# Mutating a minibinder against a GLPGLI family protein

Our target was a GLPGLI family protein from Sphingobacteriaceae.

Target sequence: MNKGFFLASLLSISVYTAQAQFKISQDIVGTPIGTKPERTFIGTEYLYDSFIKGHVLQADEKYFNNMDLNYDVMSDRLVFLSGGQEMAFKNPVKEFQLIKPKTSPLYLEVFRNGFPPYGNYTEKSYYMVLNSGKAIALKKPVKAIVEVTPYGSARSQKTIVNSELYFIYNNGQMLKVKKDKKSLLNALNDKKEPLTKFITDKKLNFKSDEDIQMLLEYYNSLSAS

Starting binder: MSRERMRELIEEIEELIEIIEALGKLMQGLYEELDKEGDKKKAKEIYTAIIRVHDIARSLHLRIQALIFELKELARDEKRRRR

Here is the predicted structure of the unmutated complex.
């Protein structure tokens, strides 16, 4: 009877198709993030309140686009969604890009690791890259848990507060900076005079990251050879 | 003098906006091609192009912000000169 051959052939085709699908699934290998303990704080460890579209470059040069991503700032870890499950990447990620909510899709937030260690930060720590060029301004989102006693309450509660650290990466060195003229000029001191004139002429006050980006683009235009 | 400078600033801003809009269409097309691309080398080339388009768009955005700031300063000076 040839019915058994046809069934075996159909099963062989199904197995072959499943192996192709399994191979594709294995290119994005992640580990489920386990059950989170009961939250004892108000706020989120994530950079954004919800997962957003973004792109990933792994250290082995594999690229994955249009993923649902969020950045766990407190654990310094990129998280992706797969079937509603929060997943950590198994293979190292050297760069990821987030499509910033409520902005033009042209304005990606680019995050990289591989920078020199600084304090408790390592080569695996992610920094937001503010510009391209020889000297690079880096932004580190920081979340801290503080205890706050709400007005009229007898109990304190733990609340996440956000802050940011800034660095200049230049000549293989990480320098921590403040968002002010003095700190930035000290970090870029080989061009201090023209940068001082530029800051004055453009009335840069560094209240926004755009002022830092403008300064770094100008610095790099002077240093190009 | 200041009105001619303001006109020049507005014209440059308009040109930069048109370029940024064209870069947006290019970037969306590059992401669509990257999503389809199965070859690792070609995918890396498309990714590199996306990063370059992003860098150009960021630089143009920064230039627009500088021009808007100058335009606002000129507009404030013009108001102070009028009685």
């Amino acid at each position: 009877m040839n019915k058994g051959f046809f069934l075996a052939s159909l099963l062989s085709i199904s197995v072959y198709t499943a192996q192709a699908q399994f191979k594709i699934s294995q290119d994005i290998v992640g580990t489920p993030i386990g059950t989170k303990p009961e939250r004892t704080f108000i706020g989120t460890e994530y950079l954004y309140d919800s997962f957003i579209k973004g792109h990933v470059l792994q250290a082995d040069e594999k690229y994955f686009n249009n993923m649902d991503l969020n950045y766990d700032v407190m654990s310094d870890r990129l998280v992706f969604l797969s079937g509603g499950q929060e997943m950590a990447f198994k293979n190292p990620v050297k760069e990821f890009q987030l499509i910033k909510p409520k902005t033009s899709p042209l304005y990606l937030e680019v995050f990289r690791n591989g920078f020199p260690p600084y304090g408790n930060y390592t080569e695996k720590s992610y920094y937001m890259v503010l510009n391209s060029g020889k000297a690079i301004a880096l932004k580190k989102p920081v979340k801290a848990i503080v205890e706050v006693t709400p007005y009229g309450s007898a109990r304190s509660q733990k609340t996440i507060v956000n802050s940011e650290l800034y660095f200049i990466y230049n000549n293989g060195q990480m320098l921590k900076v403040k968002k002010d003229k003095k700190s930035l000029l000290n970090a870029l001191n080989d061009k201090k005079e023209p940068l001082t004139k530029f800051i004055t002429d453009k009335k840069l006050n560094f209240k926004s990251d755009e002022d830092i980006q403008m300064l770094l683009e100008y610095y790099n235009s002077l240093s190009a050879s | 003098m200041s009105r001619e400078r303001m006109r020049e600033l507005i014209e440059e801003i308009e040109e930069l906006i048109e370029i940024i809009e064209a870069l947006g269409k290019l970037m969306q097309g590059l992401y669509e091609e990257l999503d389809k691309e199965g070859d690792k080398k070609k995918a890396k080339e498309i990714y590199t192009a996306i990063i370059r388009v992003h860098d150009i768009a960021r630089s143009l955005h920064l230039r627009i912000q500088a021009l808007i700031f100058e335009l606002k300063e000129l507009a404030r000076d013009e108001k102070r000169r009028r009685r």

Every structure and binding effect here was computed rather than measured.

## 1. H54→F, L62→F, F69→Y

We began with H54→F, L62→F and F69→Y in the binder's second helix. The starting design, our first template, had no reliable placement on the target. The predicted effect was reduced binding, so the template stayed. The variant could not be placed either, leaving no contacts to explain why.

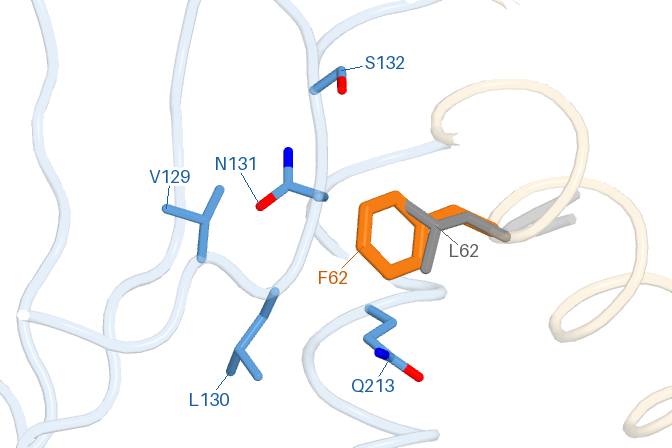
L62→F near target L130, N131 and Q213, with the old side chain gray, the new one orange and target residues blue. Only one of the repeated predictions is pictured each time, with dashes for its possible hydrogen bonds; the text follows the consensus of the predictions, so the two can differ.

## 2. Y47→W, F69→V, E73→A

Next came Y47→W, F69→V and E73→A, in the same helix of that unplaced template. This variant was a keeper, predicted to bind better, and became the template. A definite pose emerged, with binder W47 against target strand residues H55, V56, L57, Y63, E95 and Q97. V69 grazed target K203, while A73 had no stable partner. The broad indole plausibly supplied an anchor, though the mutations were not separated.

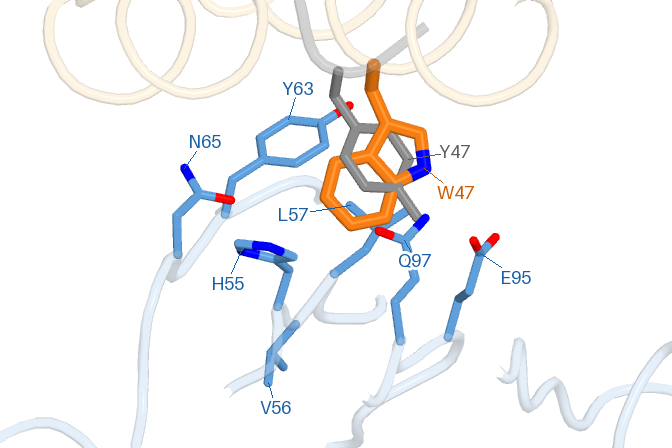
Y47→W among target H55, V56, L57, Y63, E95 and Q97.

## 3. W47→L, H54→K, R58→F

W47→L replaced that tryptophan, alongside H54→K and R58→F. H54 had rested on target L108, while R58 had met target N131 and Q213 and formed a salt bridge with E217. The binder bearing these mutations fell far below the template in predicted binding. Its pose became uncertain, perhaps because it gave up both a wide aromatic surface and a charge pair.

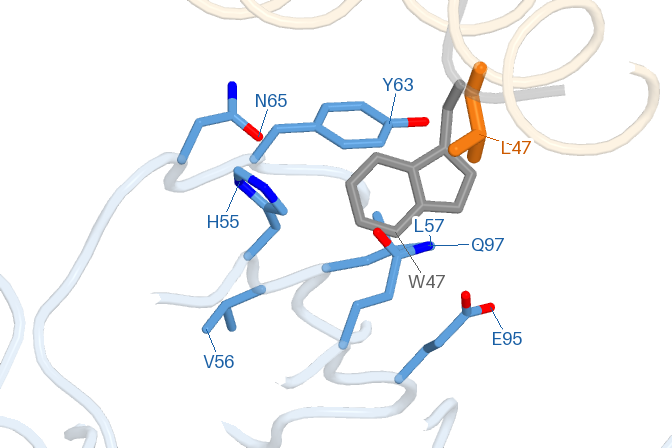
W47→L beside target H55, L57, Y63 and Q97.

## 4. I20→M, L34→H, I51→V

In the first helix, I20 had contacted target L106, and L34 target Y63 and N65; in the second, I51 had skimmed target E95, Q97 and S132. Now, when it came to I20→M, L34→H and I51→V, predicted binding got much worse. No dependable pose remained. A polar histidine may have been a poor substitute for leucine, but any of the three could have contributed.

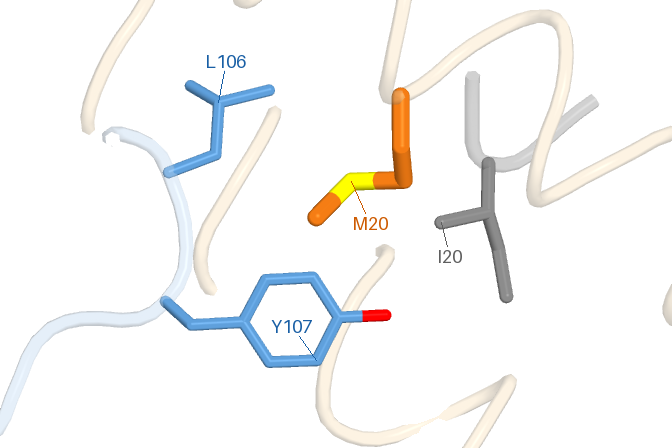
I20→M near target L106 and Y107.

## 5. H54→F, H61→Y, A73→E

Back in the second helix, H54→F changed the residue against target L108, H61→Y changed one brushing target E210, and A73→E restored the original glutamate. The computed call was better binding, and we had a new template. F54 covered target L108 and V110, and E73 lightly touched target K203. Y61 lay against target P105, L106 and E210, hydrogen-bonding to that glutamate. The larger rings probably suited this mostly nonpolar patch, although F54 had also appeared in the unsuccessful first variant, so context mattered.

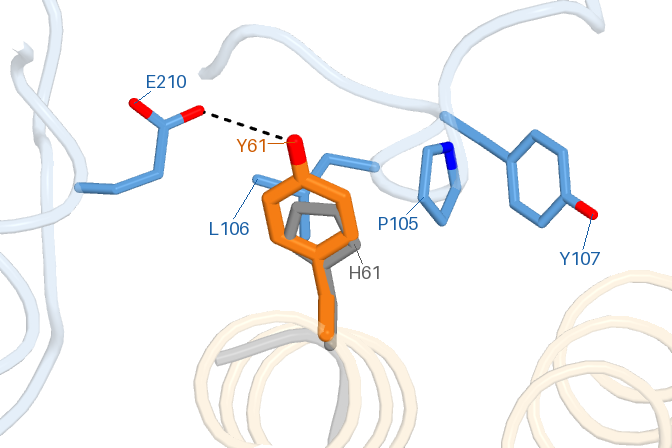
H61→Y beside target P105, L106, Y107 and E210.

## 6. Y31→V, Y61→T, L62→Y, E73→G

Y61→T and E73→G shortened two of those new side chains, together with Y31→V and L62→Y. First-helix Y31 had leaned on target H55 and hydrogen-bonded to Q97, while L62 had sat against target helix residues E210, Q213 and M214. Seemingly, this variant's modelled affinity was far below the template's. It lacked a convincing pose. Removing two tyrosines may have left gaps, while adding one at 62 may have caused crowding.

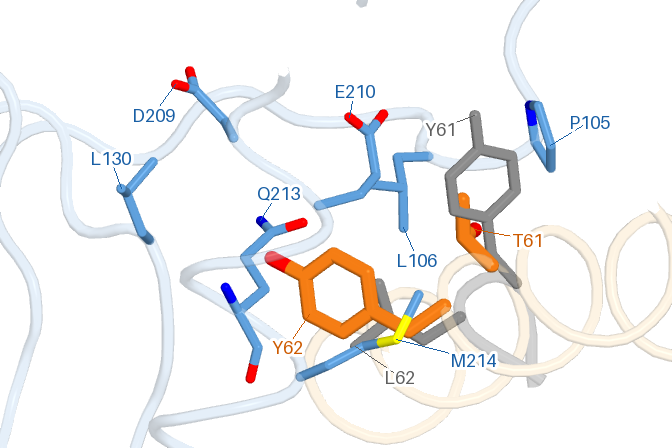
L62→Y and Y61→T near target P105, L106, E210, Q213 and M214.

## 7. Y31→N, I51→L, D55→N, Y61→H

Here Y31→N, D55→N and Y61→H altered hydrogen-bond partners of target Q97, S132 and E210, respectively, and I51→L altered a loose contact around target E95 and V110. The effect on predicted engagement was a steep drop from the template. With no trustworthy pose, we could only suspect the combined cost of disturbed hydrogen bonds and lost aromatic surface.

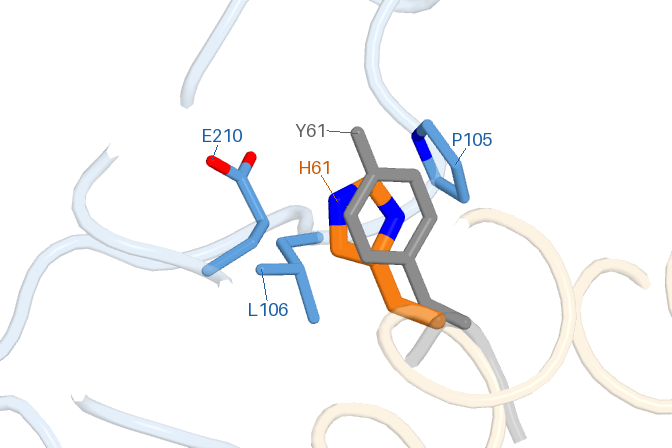
Y61→H beside target P105, L106 and E210.

## 8. Q28→D, Y31→I, D35→N

Q28→D, Y31→I and D35→N all lay in the first helix. Q28 had lacked a lasting contact, Y31 had engaged target H55 and Q97, and D35 had grazed target N65. This variant was one to drop, predicted to bind far worse and without a clear pose. Suspicion fell on position 31, since isoleucine offered neither tyrosine's ring nor its hydroxyl.

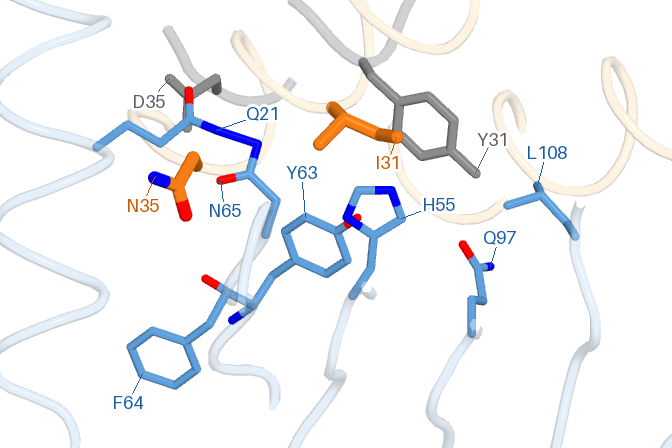
Y31→I and D35→N near target H55, Y63, N65 and Q97.

## 9. Q28→D

Then Q28→D came alone, replacing that unengaged glutamine. The binder bearing it performed like the template in the predictions and was not retained. D28 formed a salt bridge with target K102, and binder R58 gained one with target E217, but binder Y61 lost its packing against target E210. Those changes may have cancelled, and exposed charge pairs often earn little in water. The result also pointed to the other mutations for the previous variant's decline.

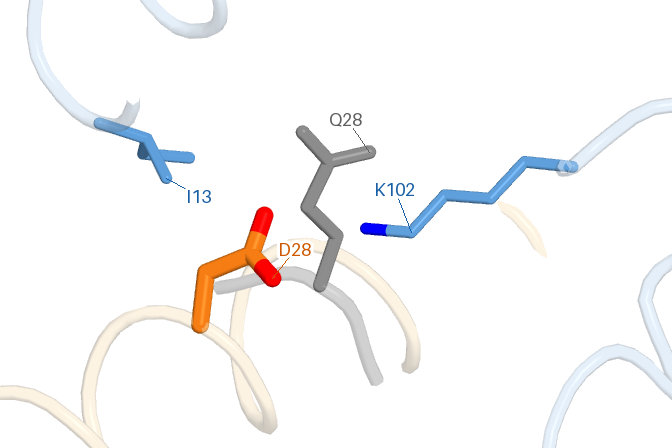
Q28→D with target I13 and K102.

## 10. A43→F, I51→L, L62→T, E73→S

Along the second helix, A43 had nestled against target Y63, and L62 against target E210, Q213 and M214; I51 and E73 had made only glancing contacts. With A43→F, I51→L, L62→T and E73→S, expected binding got much worse than the template's. The binder could no longer be placed reliably. Phenylalanine may have been too bulky at 43, or threonine too small and polar at 62.

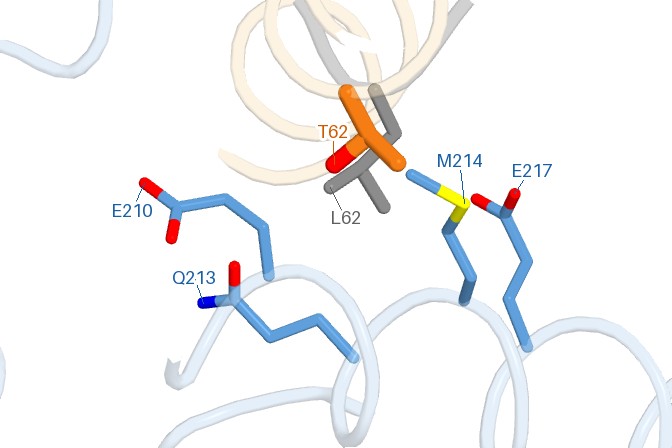
L62→T facing target E210, Q213, M214 and E217.

## 11. Q65→L

Q65→L changed a second-helix glutamine that had only just reached target E210 and M214. The call was better predicted binding, and this became the template. L65 settled against both residues, although binder I20 lost its packing on target P105. Here we could credit a single mutation. Leucine probably matched the methionine and the nonpolar stem of the glutamate better than an amide had.

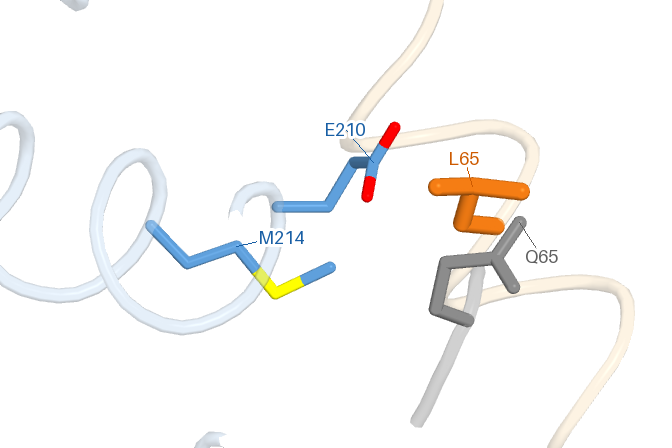
Q65→L beside target E210 and M214.

## 12. D55→L

D55→L put another leucine into that helix, where aspartate had hydrogen-bonded to target loop residue S132. The variant's computed affinity appeared far lower than the template's, and its pose was unresolved. Leucine's side chain cannot accept a hydrogen bond, so this spot likely needed a polar partner for the serine.

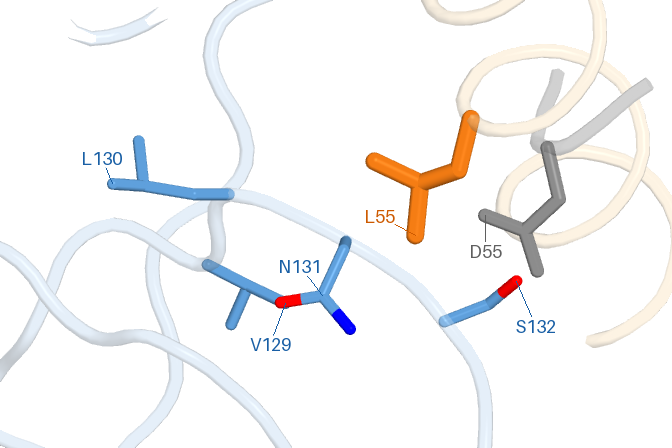
D55→L near target V129, L130, N131 and S132.

## 13. L34→F, A43→M, K44→R

L34→F, A43→M and K44→R enlarged three side chains around target Y63. L34 and A43 had pressed against it, while K44 had brushed both it and target E61. Predicted engagement was sharply reduced relative to the template, and no credible pose survived. Crowding seemed plausible, as with phenylalanine at 43, though neither variant isolated that position.

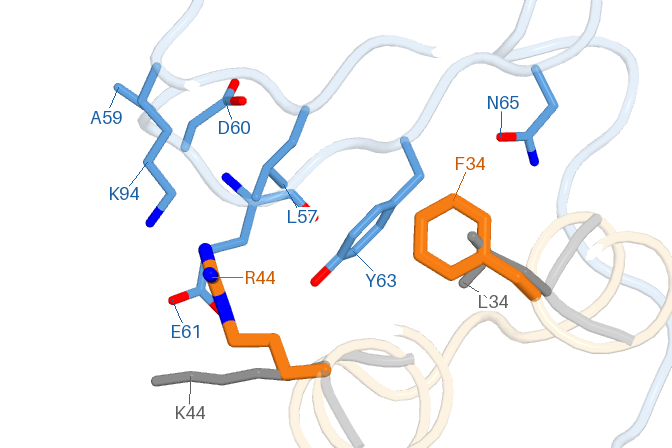
K44→R and L34→F around target L57, E61, Y63 and N65.

## 14. G38→T

G38→T changed a binder loop residue with no consistent target contact. This variant brought no predicted gain and no loss, so the template stood. T38 found no partner either, which probably explained the tolerance. Binder L34 picked up packing against target N65, without evident benefit.

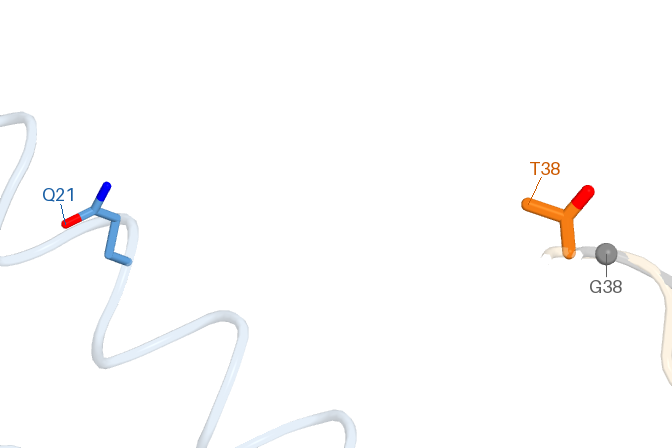
G38→T with target Q21.

## 15. Q28→D, I51→L, A57→I, A66→S

Q28→D returned with three second-helix mutations, I51→L, A57→I and A66→S. Q28 had been free of steady contacts; I51 had skimmed target E95, Q97, R112 and S132, A57 target L106, and A66 target M214. The binder bearing all four outperformed the template in predicted binding and replaced it.

The pose shifted. D28 formed its salt bridge with target K102, I57 rested on target P105, and S66 hydrogen-bonded to target K202, while L51 remained loosely engaged. Binder Y31 reached target I99, binder L34 traded target Y63 for packing and a backbone hydrogen bond with N65, and binder D35 lost its grip on that asparagine. Since Q28→D alone had been neutral, the gain probably involved the others or the combination.

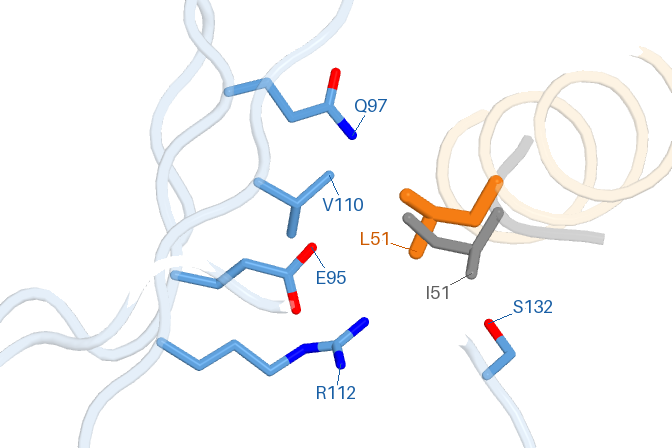
I51→L among target E95, Q97, V110, R112 and S132.

## 16. E15→S, D35→N, R76→K

Binder D35 now only grazed target N65 and N66, while E15 and R76, one on each binder helix, had no regular partners. When it came to E15→S, D35→N and R76→K, predicted binding stayed about where it was, and so did the template. N35 hydrogen-bonded to target N65, but binder L34 lost its backbone bond there and binder Y31 its packing on target I99. It looked like an even trade.

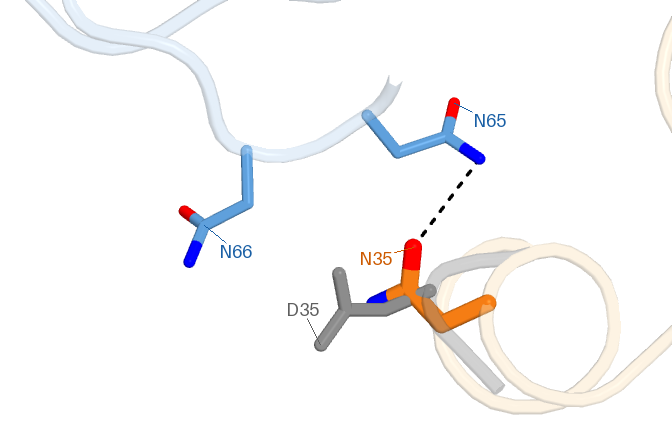
D35→N beside target N65 and N66.

## What the predictions favored

The best design was variant 15, with a confidently modelled interface and far better predicted binding than the start. It carried Q28→D, Y47→W, I51→L, H54→F, A57→I, H61→Y, Q65→L, A66→S and F69→V.

Final binder: MSRERMRELIEEIEELIEIIEALGKLMDGLYEELDKEGDKKKAKEIWTAILRVFDIIRSLYLRILSLIVELKELARDEKRRRR

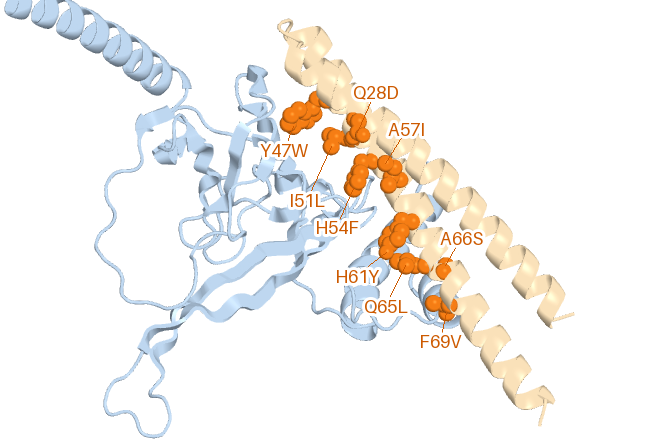
The whole final complex, with the target pale blue, the binder pale orange and side chains that differ from the start as orange spheres.

So what did this target want? Against its strands, the predictions favored large aromatics able to hydrogen-bond: binder W47 and Y31. Along target P105 to L108, they favored the rings and nonpolar bulk of binder F54, I57 and Y61. Against target E210 and M214, they favored leucines at 62 and 65. Polar partners completed the interface, chiefly binder D55 for target S132, with S66 for target K202 and D28 for target K102 less clearly useful.

The evidence was cleanest for L65 and D55, whose effects were isolated. Elsewhere, the predictions disfavored combinations that shrank the aromatics at 31, 47 or 61, replaced L62 or R58, or added bulk around target Y63. They favored snug packing on the target's nonpolar patches, provided the aspartate facing S132 was kept.